A binder for this site on serine protease inhibitor dipetalogastin-like isoform X2, from Endopterygota, faced a mixed surface. Prolines, cysteines and other nonpolar residues lay among serines, arginines, a histidine and exposed backbone. The problem was to cover the greasy parts without leaving polar groups stripped of water and unpaired.

Target sequence: MDYTILFVLLLAATSVSCQWRQCPCPRIYSPLCASDGNTYNSPCEFHCRAHQYQSTYGYRLAVIRMDRCS

Starting design, a 92-residue minibinder: SLLAVKLFINSLKEYIWMLEEEEGDESFYREMLVEYGEEAYAASRGRIRELVARVISIARRVASASVSEWPRYAREARRLLEELEREVAALQ

A model of the two together, with the target as the first chain:
Amino acid sequence: MDYTILFVLLLAATSVSCQWRQCPCPRIYSPLCASDGNTYNSPCEFHCRAHQYQSTYGYRLAVIRMDRCS
Amino acid sequence: SLLAVKLFINSLKEYIWMLEEEEGDESFYREMLVEYGEEAYAASRGRIRELVARVISIARRVASASVSEWPRYAREARRLLEELEREVAALQ
């Protein structure tokens, strides 16, 4: 029971994080690599996620390069 | 470096897409374009900086324009995009 409840609570925490709103982005592939180590499909996707990051974590993501992360 | 300018150019392409499609979240795209435009302005000089400022000015005028005017602004912005791409290509 302990591990099941803890596991469910952890899943609930990740589910709350997954409530990030849908990004109003076109399906244009113009990838970039950001300071969180993630590849974003476009500036629109990056801007949308960076705004959510700043609201949630209080820090600003940076673009490292205008291509996929390695 | 050109990183901020390249980010701005690609964000401008998406902004122009919104104008040409005559739909989309204008305030979201404007916020994105202006934010990256200010970064590109700070990171650039000369003709590139001037072109960046002109694009930002378009975005602010679009904010008070009707959707029926968006195709005209798209043509204006696309001319600036072409100039920006030429200027960046000349530096690489």

The binder met the target with two helices and the loop between them. All structures and changes in binding described here came from computation, not experiment. Each design was made from the running best, initially the starting sequence.

## Design 1: E14Y and E31S

With E14Y and E31S, binding was predicted to be poorer. The binder's Glu14 had hydrogen-bonded to the target's Ser42 and Cys44 backbone. Tyrosine lay against Pro26, Ile28 and Cys44 but made neither bond. That loss probably outweighed the new bond from the binder's Ser31 to the target's His47, although the mutations were not separated.

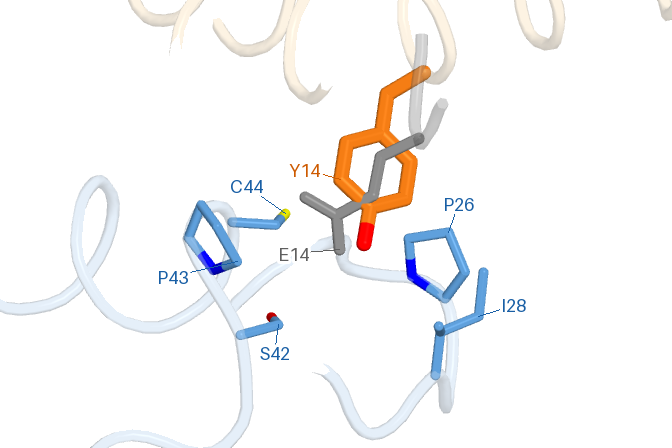
E14Y near the target's Pro26, Ile28, Ser42 and Cys44, with the old side chain gray, the new one orange and target residues blue. The close-ups each come from a single predicted structure, whose polar contacts are dashed; a bond that most other predictions lack is treated as absent in the text.

## Design 2: L7S and M32V

Modelled binding with L7S and M32V worsened. The binder's Leu7 had covered the target's Pro43, Val63 and Met66, whereas small, polar serine reached only Met66. Valine, shorter than the binder's Met32, kept the target's Cys44 and His47 but lost Pro43. Reduced nonpolar burial at either position could have been responsible.

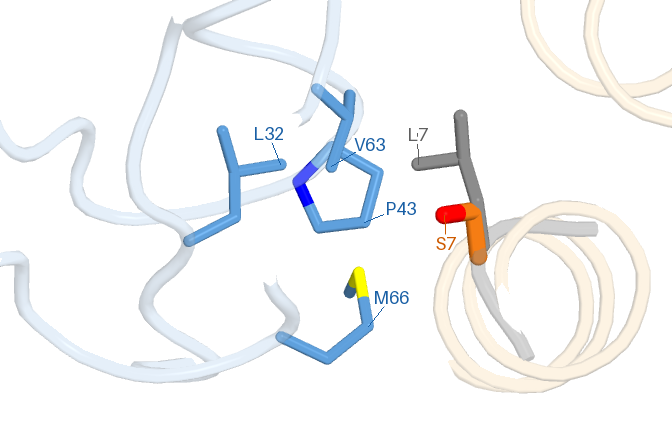
L7S beside the target's Pro43, Val63 and Met66.

## Design 3: L7M

Against the running best, L7M was predicted to leave binding about the same. Flexible methionine kept leucine's partners and also reached the target's Leu32 and Phe46. The wider reach brought no evident benefit, and leucine stayed.

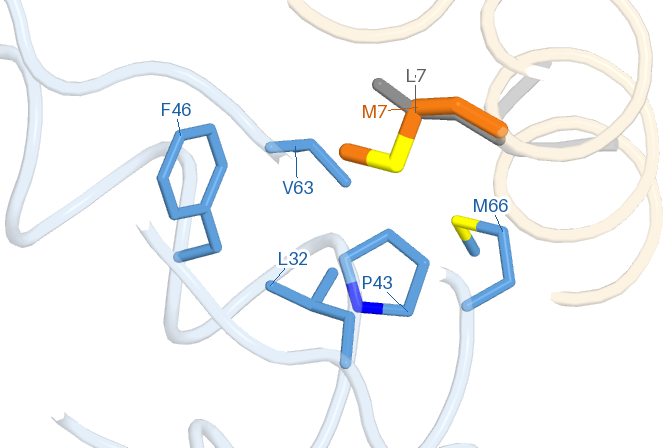
L7M among the target's Leu32, Pro43, Phe46, Val63 and Met66.

## Design 4: E35D

The E35D variant won on predicted affinity and became the running best. The shorter acid gave up a salt bridge to the target's Arg60 and rested against His47, while the binder's Tyr36 gained a hydrogen bond to the target's Pro43 backbone. The benefit may have come from this resettling of the second helix.

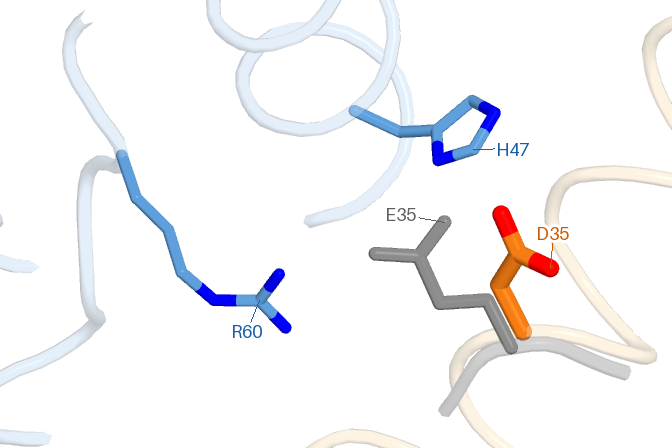
E35D with the target's His47 and Arg60.

## Design 5: L7V and Y29G

Together, L7V and Y29G were favorable for computed binding, and both were carried forward. Valine held the target's Val63 and Met66 but lost Pro43. Glycine surrendered tyrosine's contact with the target's Pro26 and its hydrogen bond to the Pro24 backbone. In exchange, the binder's Met18 and Glu23 reached the target's Pro26, and the binder's Asp25 formed a backbone-to-backbone hydrogen bond with Pro24. Removing the ring may have let these neighbors settle in.

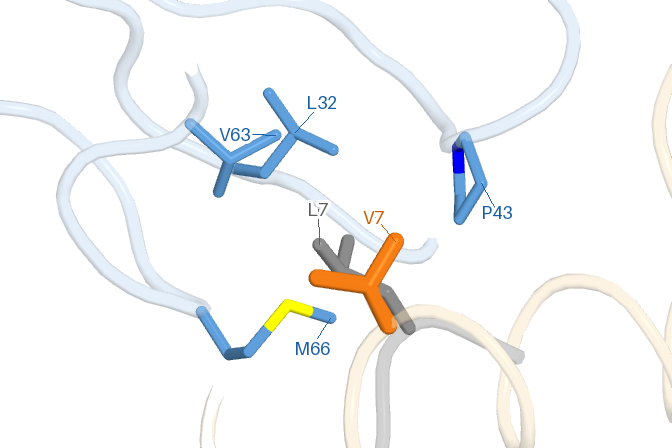
L7V near the target's Leu32, Pro43, Val63 and Met66.

## Design 6: M18L and E39G

Once M18L and E39G were made, binding was expected to be poorer. Branched leucine did not maintain methionine's contact with the target's Pro26. The binder's Glu39 had only grazed the target's Arg60, but glycine could also have loosened the helix, so the cause remained uncertain.

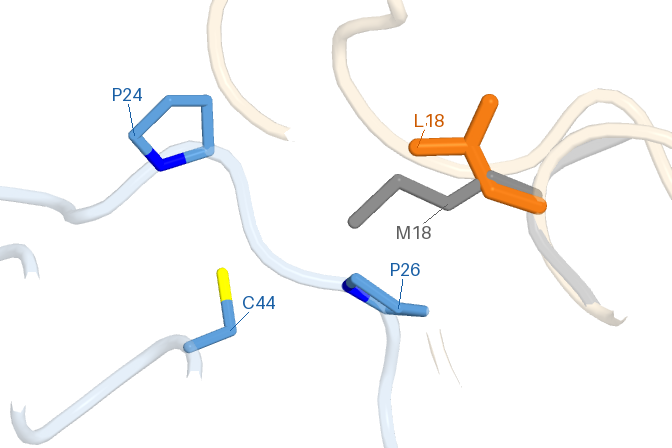
M18L near the target's Pro24, Pro26 and Cys44.

## Design 7: V7S and E14Y

Predicted binding with V7S and E14Y worsened greatly, and no reliable bound arrangement emerged. The pair removed the binder's nonpolar contact with the target's Val63 and Met66, along with the carboxylate that bonded to Ser42 and Cys44. The first helix had plausibly lost its hold at both places.

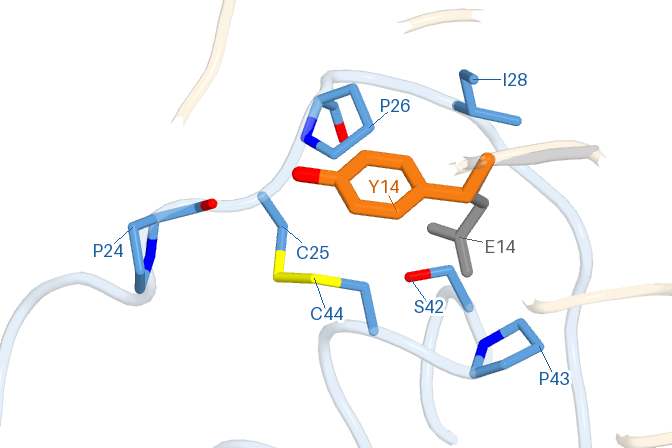
E14Y, laid onto the earlier design's pose, near the target's Pro26, Ile28, Ser42 and Cys44.

## Design 8: M32Y and Y36N

Against the running best, M32Y and Y36N were predicted to leave a far poorer binder. Tyrosine retained methionine's contacts with the target's Cys44 and His47. Asparagine, however, kept none of the hold that the binder's Tyr36 had on the target's Pro43, Phe46 and His47. Losing that ring was the visible cost, though added bulk at position 32 may also have mattered.

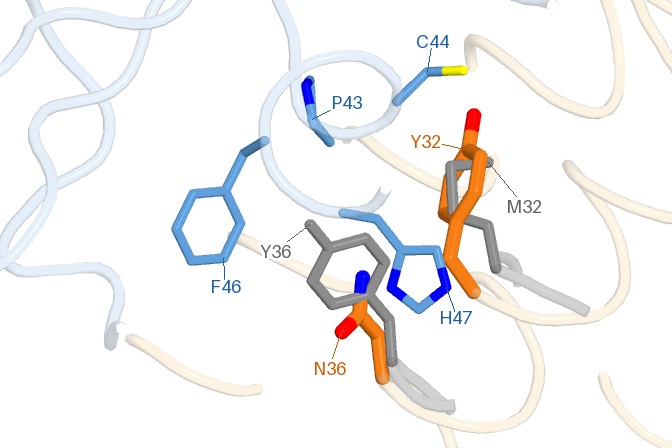
M32Y and Y36N beside the target's Pro43, Cys44, Phe46 and His47.

## Design 9: E23K and M32H

The variant with E23K and M32H lost heavily on predicted affinity and could not be placed dependably on the target. The binder's Glu23 had touched the target's Pro26 and bonded to the Arg27 backbone, so lysine would bring a like charge near that arginine. Histidine would put a polar ring where methionine had met the target's Cys44 and His47. Either could have disrupted the fit.

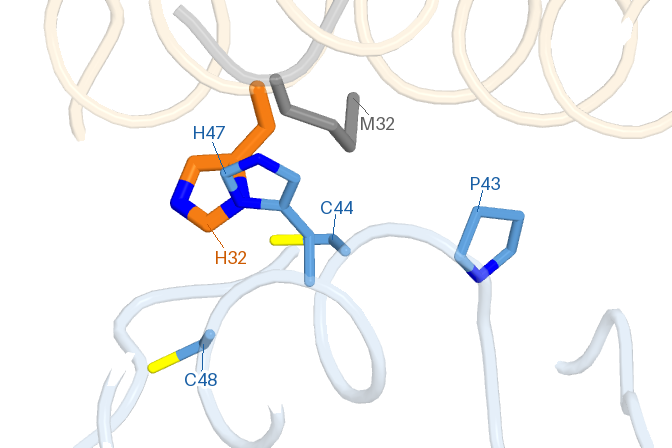
M32H near the target's Pro43, Cys44, His47 and Cys48.

## Design 10: E31R

E31R was roughly neutral for modelled binding and was not kept. Both side chains merely brushed the target's His47, which probably explained why reversing the charge mattered so little.

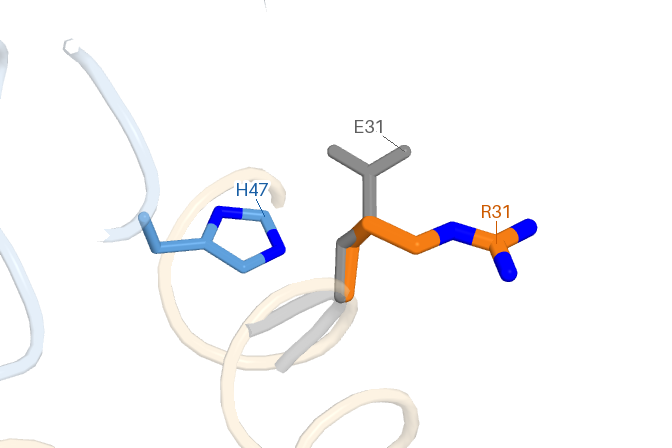
E31R beside the target's His47.

## Design 11: N10V and M32Y

With N10V and M32Y, binding was likely to be far poorer. Valine touched the target's Pro43 and Met66 but could not replace asparagine's hydrogen bond to Ser30. Tyrosine again kept the target's Cys44 and His47, while the binder's Tyr36 lost its bond to the Pro43 backbone. Both designs containing M32Y had suffered large predicted losses, casting suspicion on the ring without isolating it.

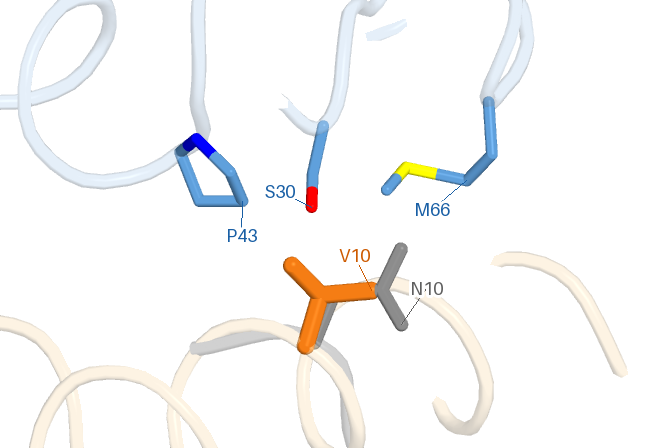
N10V with the target's Ser30, Pro43 and Met66.

## Design 12: K6L and D35Q

Computed binding with K6L and D35Q held, and the running best stood. Leucine, like lysine, scarcely met the target's Met66. Neutral glutamine rested on the target's His47 as aspartate had, suggesting that this contact needed no charge.

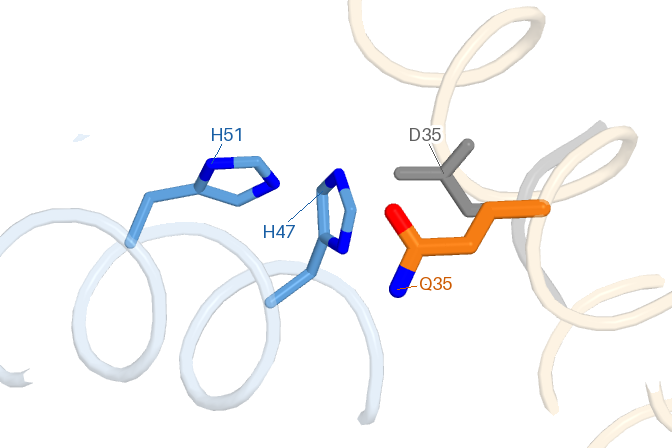
D35Q near the target's His47 and His51.

## Design 13: F28H and Y36H

Against the running best, F28H and Y36H were predicted to leave a much weaker binder, with no trustworthy placement. The binder's Phe28 had covered the target's Pro24, Cys44, His47 and Cys48, and its Tyr36 had covered Pro43, Phe46 and His47. Smaller, more polar rings presumably suited this largely nonpolar face badly, although their separate effects were unknown.

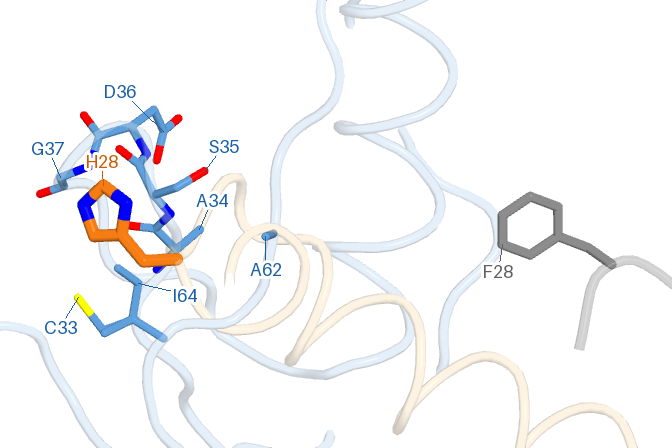
F28H, laid onto the earlier design's pose, with target residues including Cys33, Asp36, Ala62 and Ile64.

## Design 14: V7L and D35E

The variant with V7L and D35E won on predicted affinity and became the running best. Leucine regained the target's Pro43, as did the binder's Met32, and the binder's Tyr36 moved its hydrogen bond to the target's His47. Glutamate lay against His47 without recovering the Arg60 salt bridge. Since E35D had earlier been favorable, fuller packing by leucine was a plausible cause, but the preferred acid could also have depended on its surroundings.

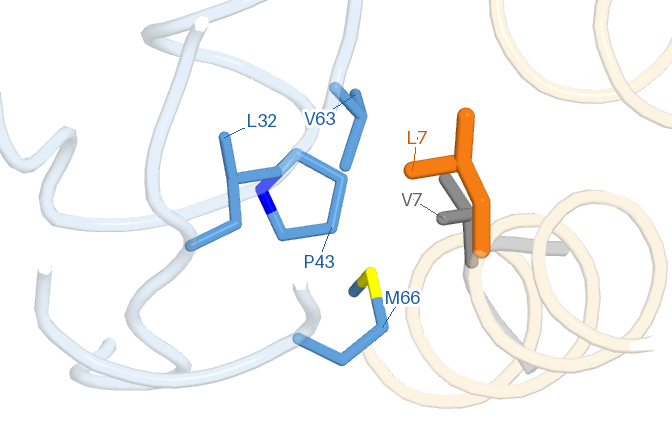
V7L among the target's Leu32, Pro43, Val63 and Met66.

## Design 15: E14M and E23S

E14M with E23S was strongly unfavorable for predicted binding, and no convincing complex resulted. Methionine could not reproduce glutamate's hydrogen bonds to the target's Ser42 and Cys44. Serine lacked the charge for the salt bridge that the binder's Glu23 now made with the target's Arg27. Losing these polar anchors together probably undid the fit.

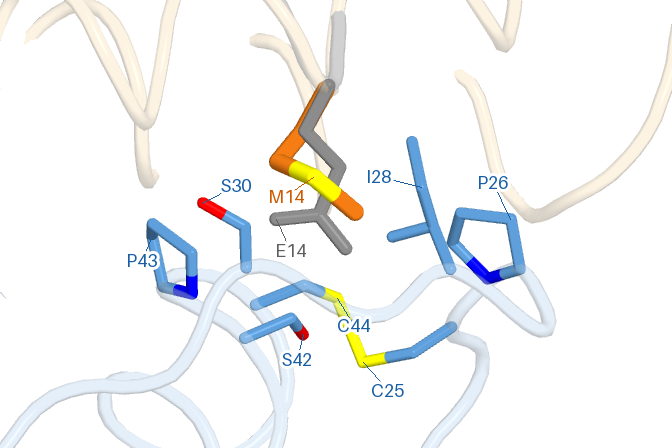
E14M, laid onto the earlier design's pose, near the target's Pro26, Ile28, Ser42 and Cys44.

## Design 16: F28I

With F28I, binding was expected to be comparable, and phenylalanine was retained. Isoleucine kept the target's Pro24 but lost Cys44, His47 and Cys48. The contacts did not explain this tolerance, but an aromatic ring was apparently not essential here.

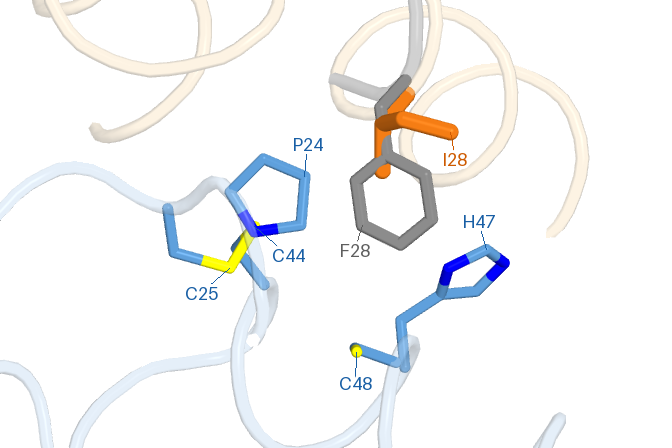
F28I near the target's Pro24, Cys44, His47 and Cys48.

## Design 17: E23G and D25E

Modelled binding with E23G and D25E worsened. Glycine lost glutamate's contact with the target's Pro26, together with its hydrogen bond and salt bridge to Arg27. The binder's Glu25 still touched the target's Pro24, but without the backbone bond seen with aspartate. Either change could have loosened the loop's grip.

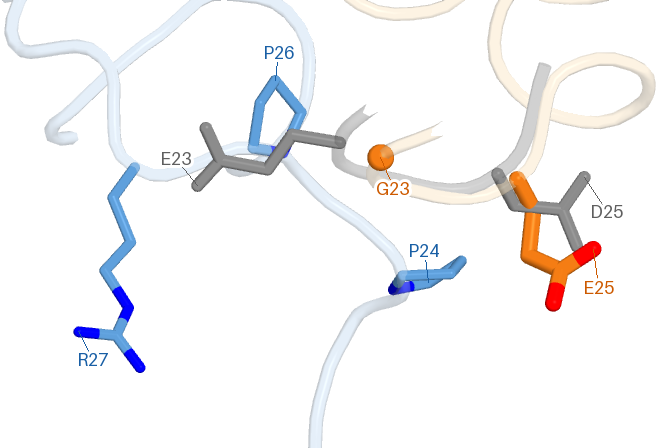
D25E and E23G beside the target's Pro24, Pro26 and Arg27.

## What the target favored

The best design overall was Design 14: SLLAVKLFINSLKEYIWMLEEEEGDESFGREMLVEYGEEAYAASRGRIRELVARVISIARRVASASVSEWPRYAREARRLLEELEREVAALQ

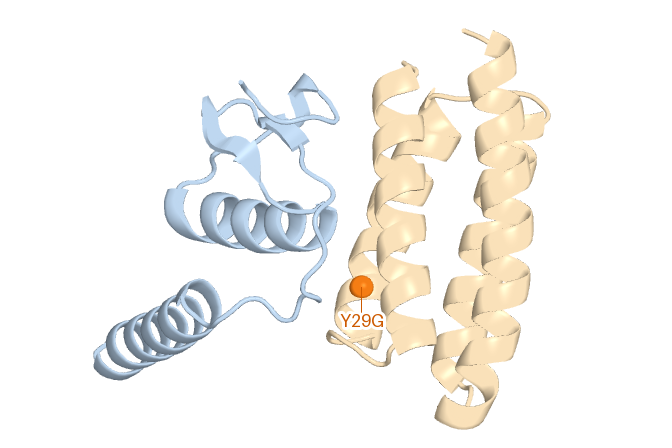
The whole final complex, with the target pale blue, the binder pale orange and differences from the start marked by orange spheres.

Its modelled interface was well defined, and its predicted binding was far better than at the start. Because positions 7 and 35 had reverted, Y29G alone accounted for the difference. The likely reason was that glycine made room for the binder's Met18, Glu23 and Asp25 to engage the target's loop from Pro24 to Arg27.

On the binder's first helix, the predictions favored leucine or methionine at position 7, against the target's Pro43, Val63 and Met66. Hydrogen bonding was favored from the binder's Asn10 to the target's Ser30, and from Glu14 to the target's Ser42 and Cys44 backbone. The binder's Leu3 and Trp17 added nonpolar cover but were never varied.

Further along the binder, the predictions favored Met18 against the target's Pro26, Glu23 facing Arg27, and Asp25 beside Pro24. The second helix did best with glycine at 29, a hydrophobic side chain at 28, and Met32 and Tyr36 around the target's His47. Binder positions 6, 31 and 35 appeared more permissive.

The predictions argued against serine at binder position 7, rings at 32, small polar replacements for Tyr36, and removing the carboxylates at 14 or 23, though each of these warnings rested on paired mutations.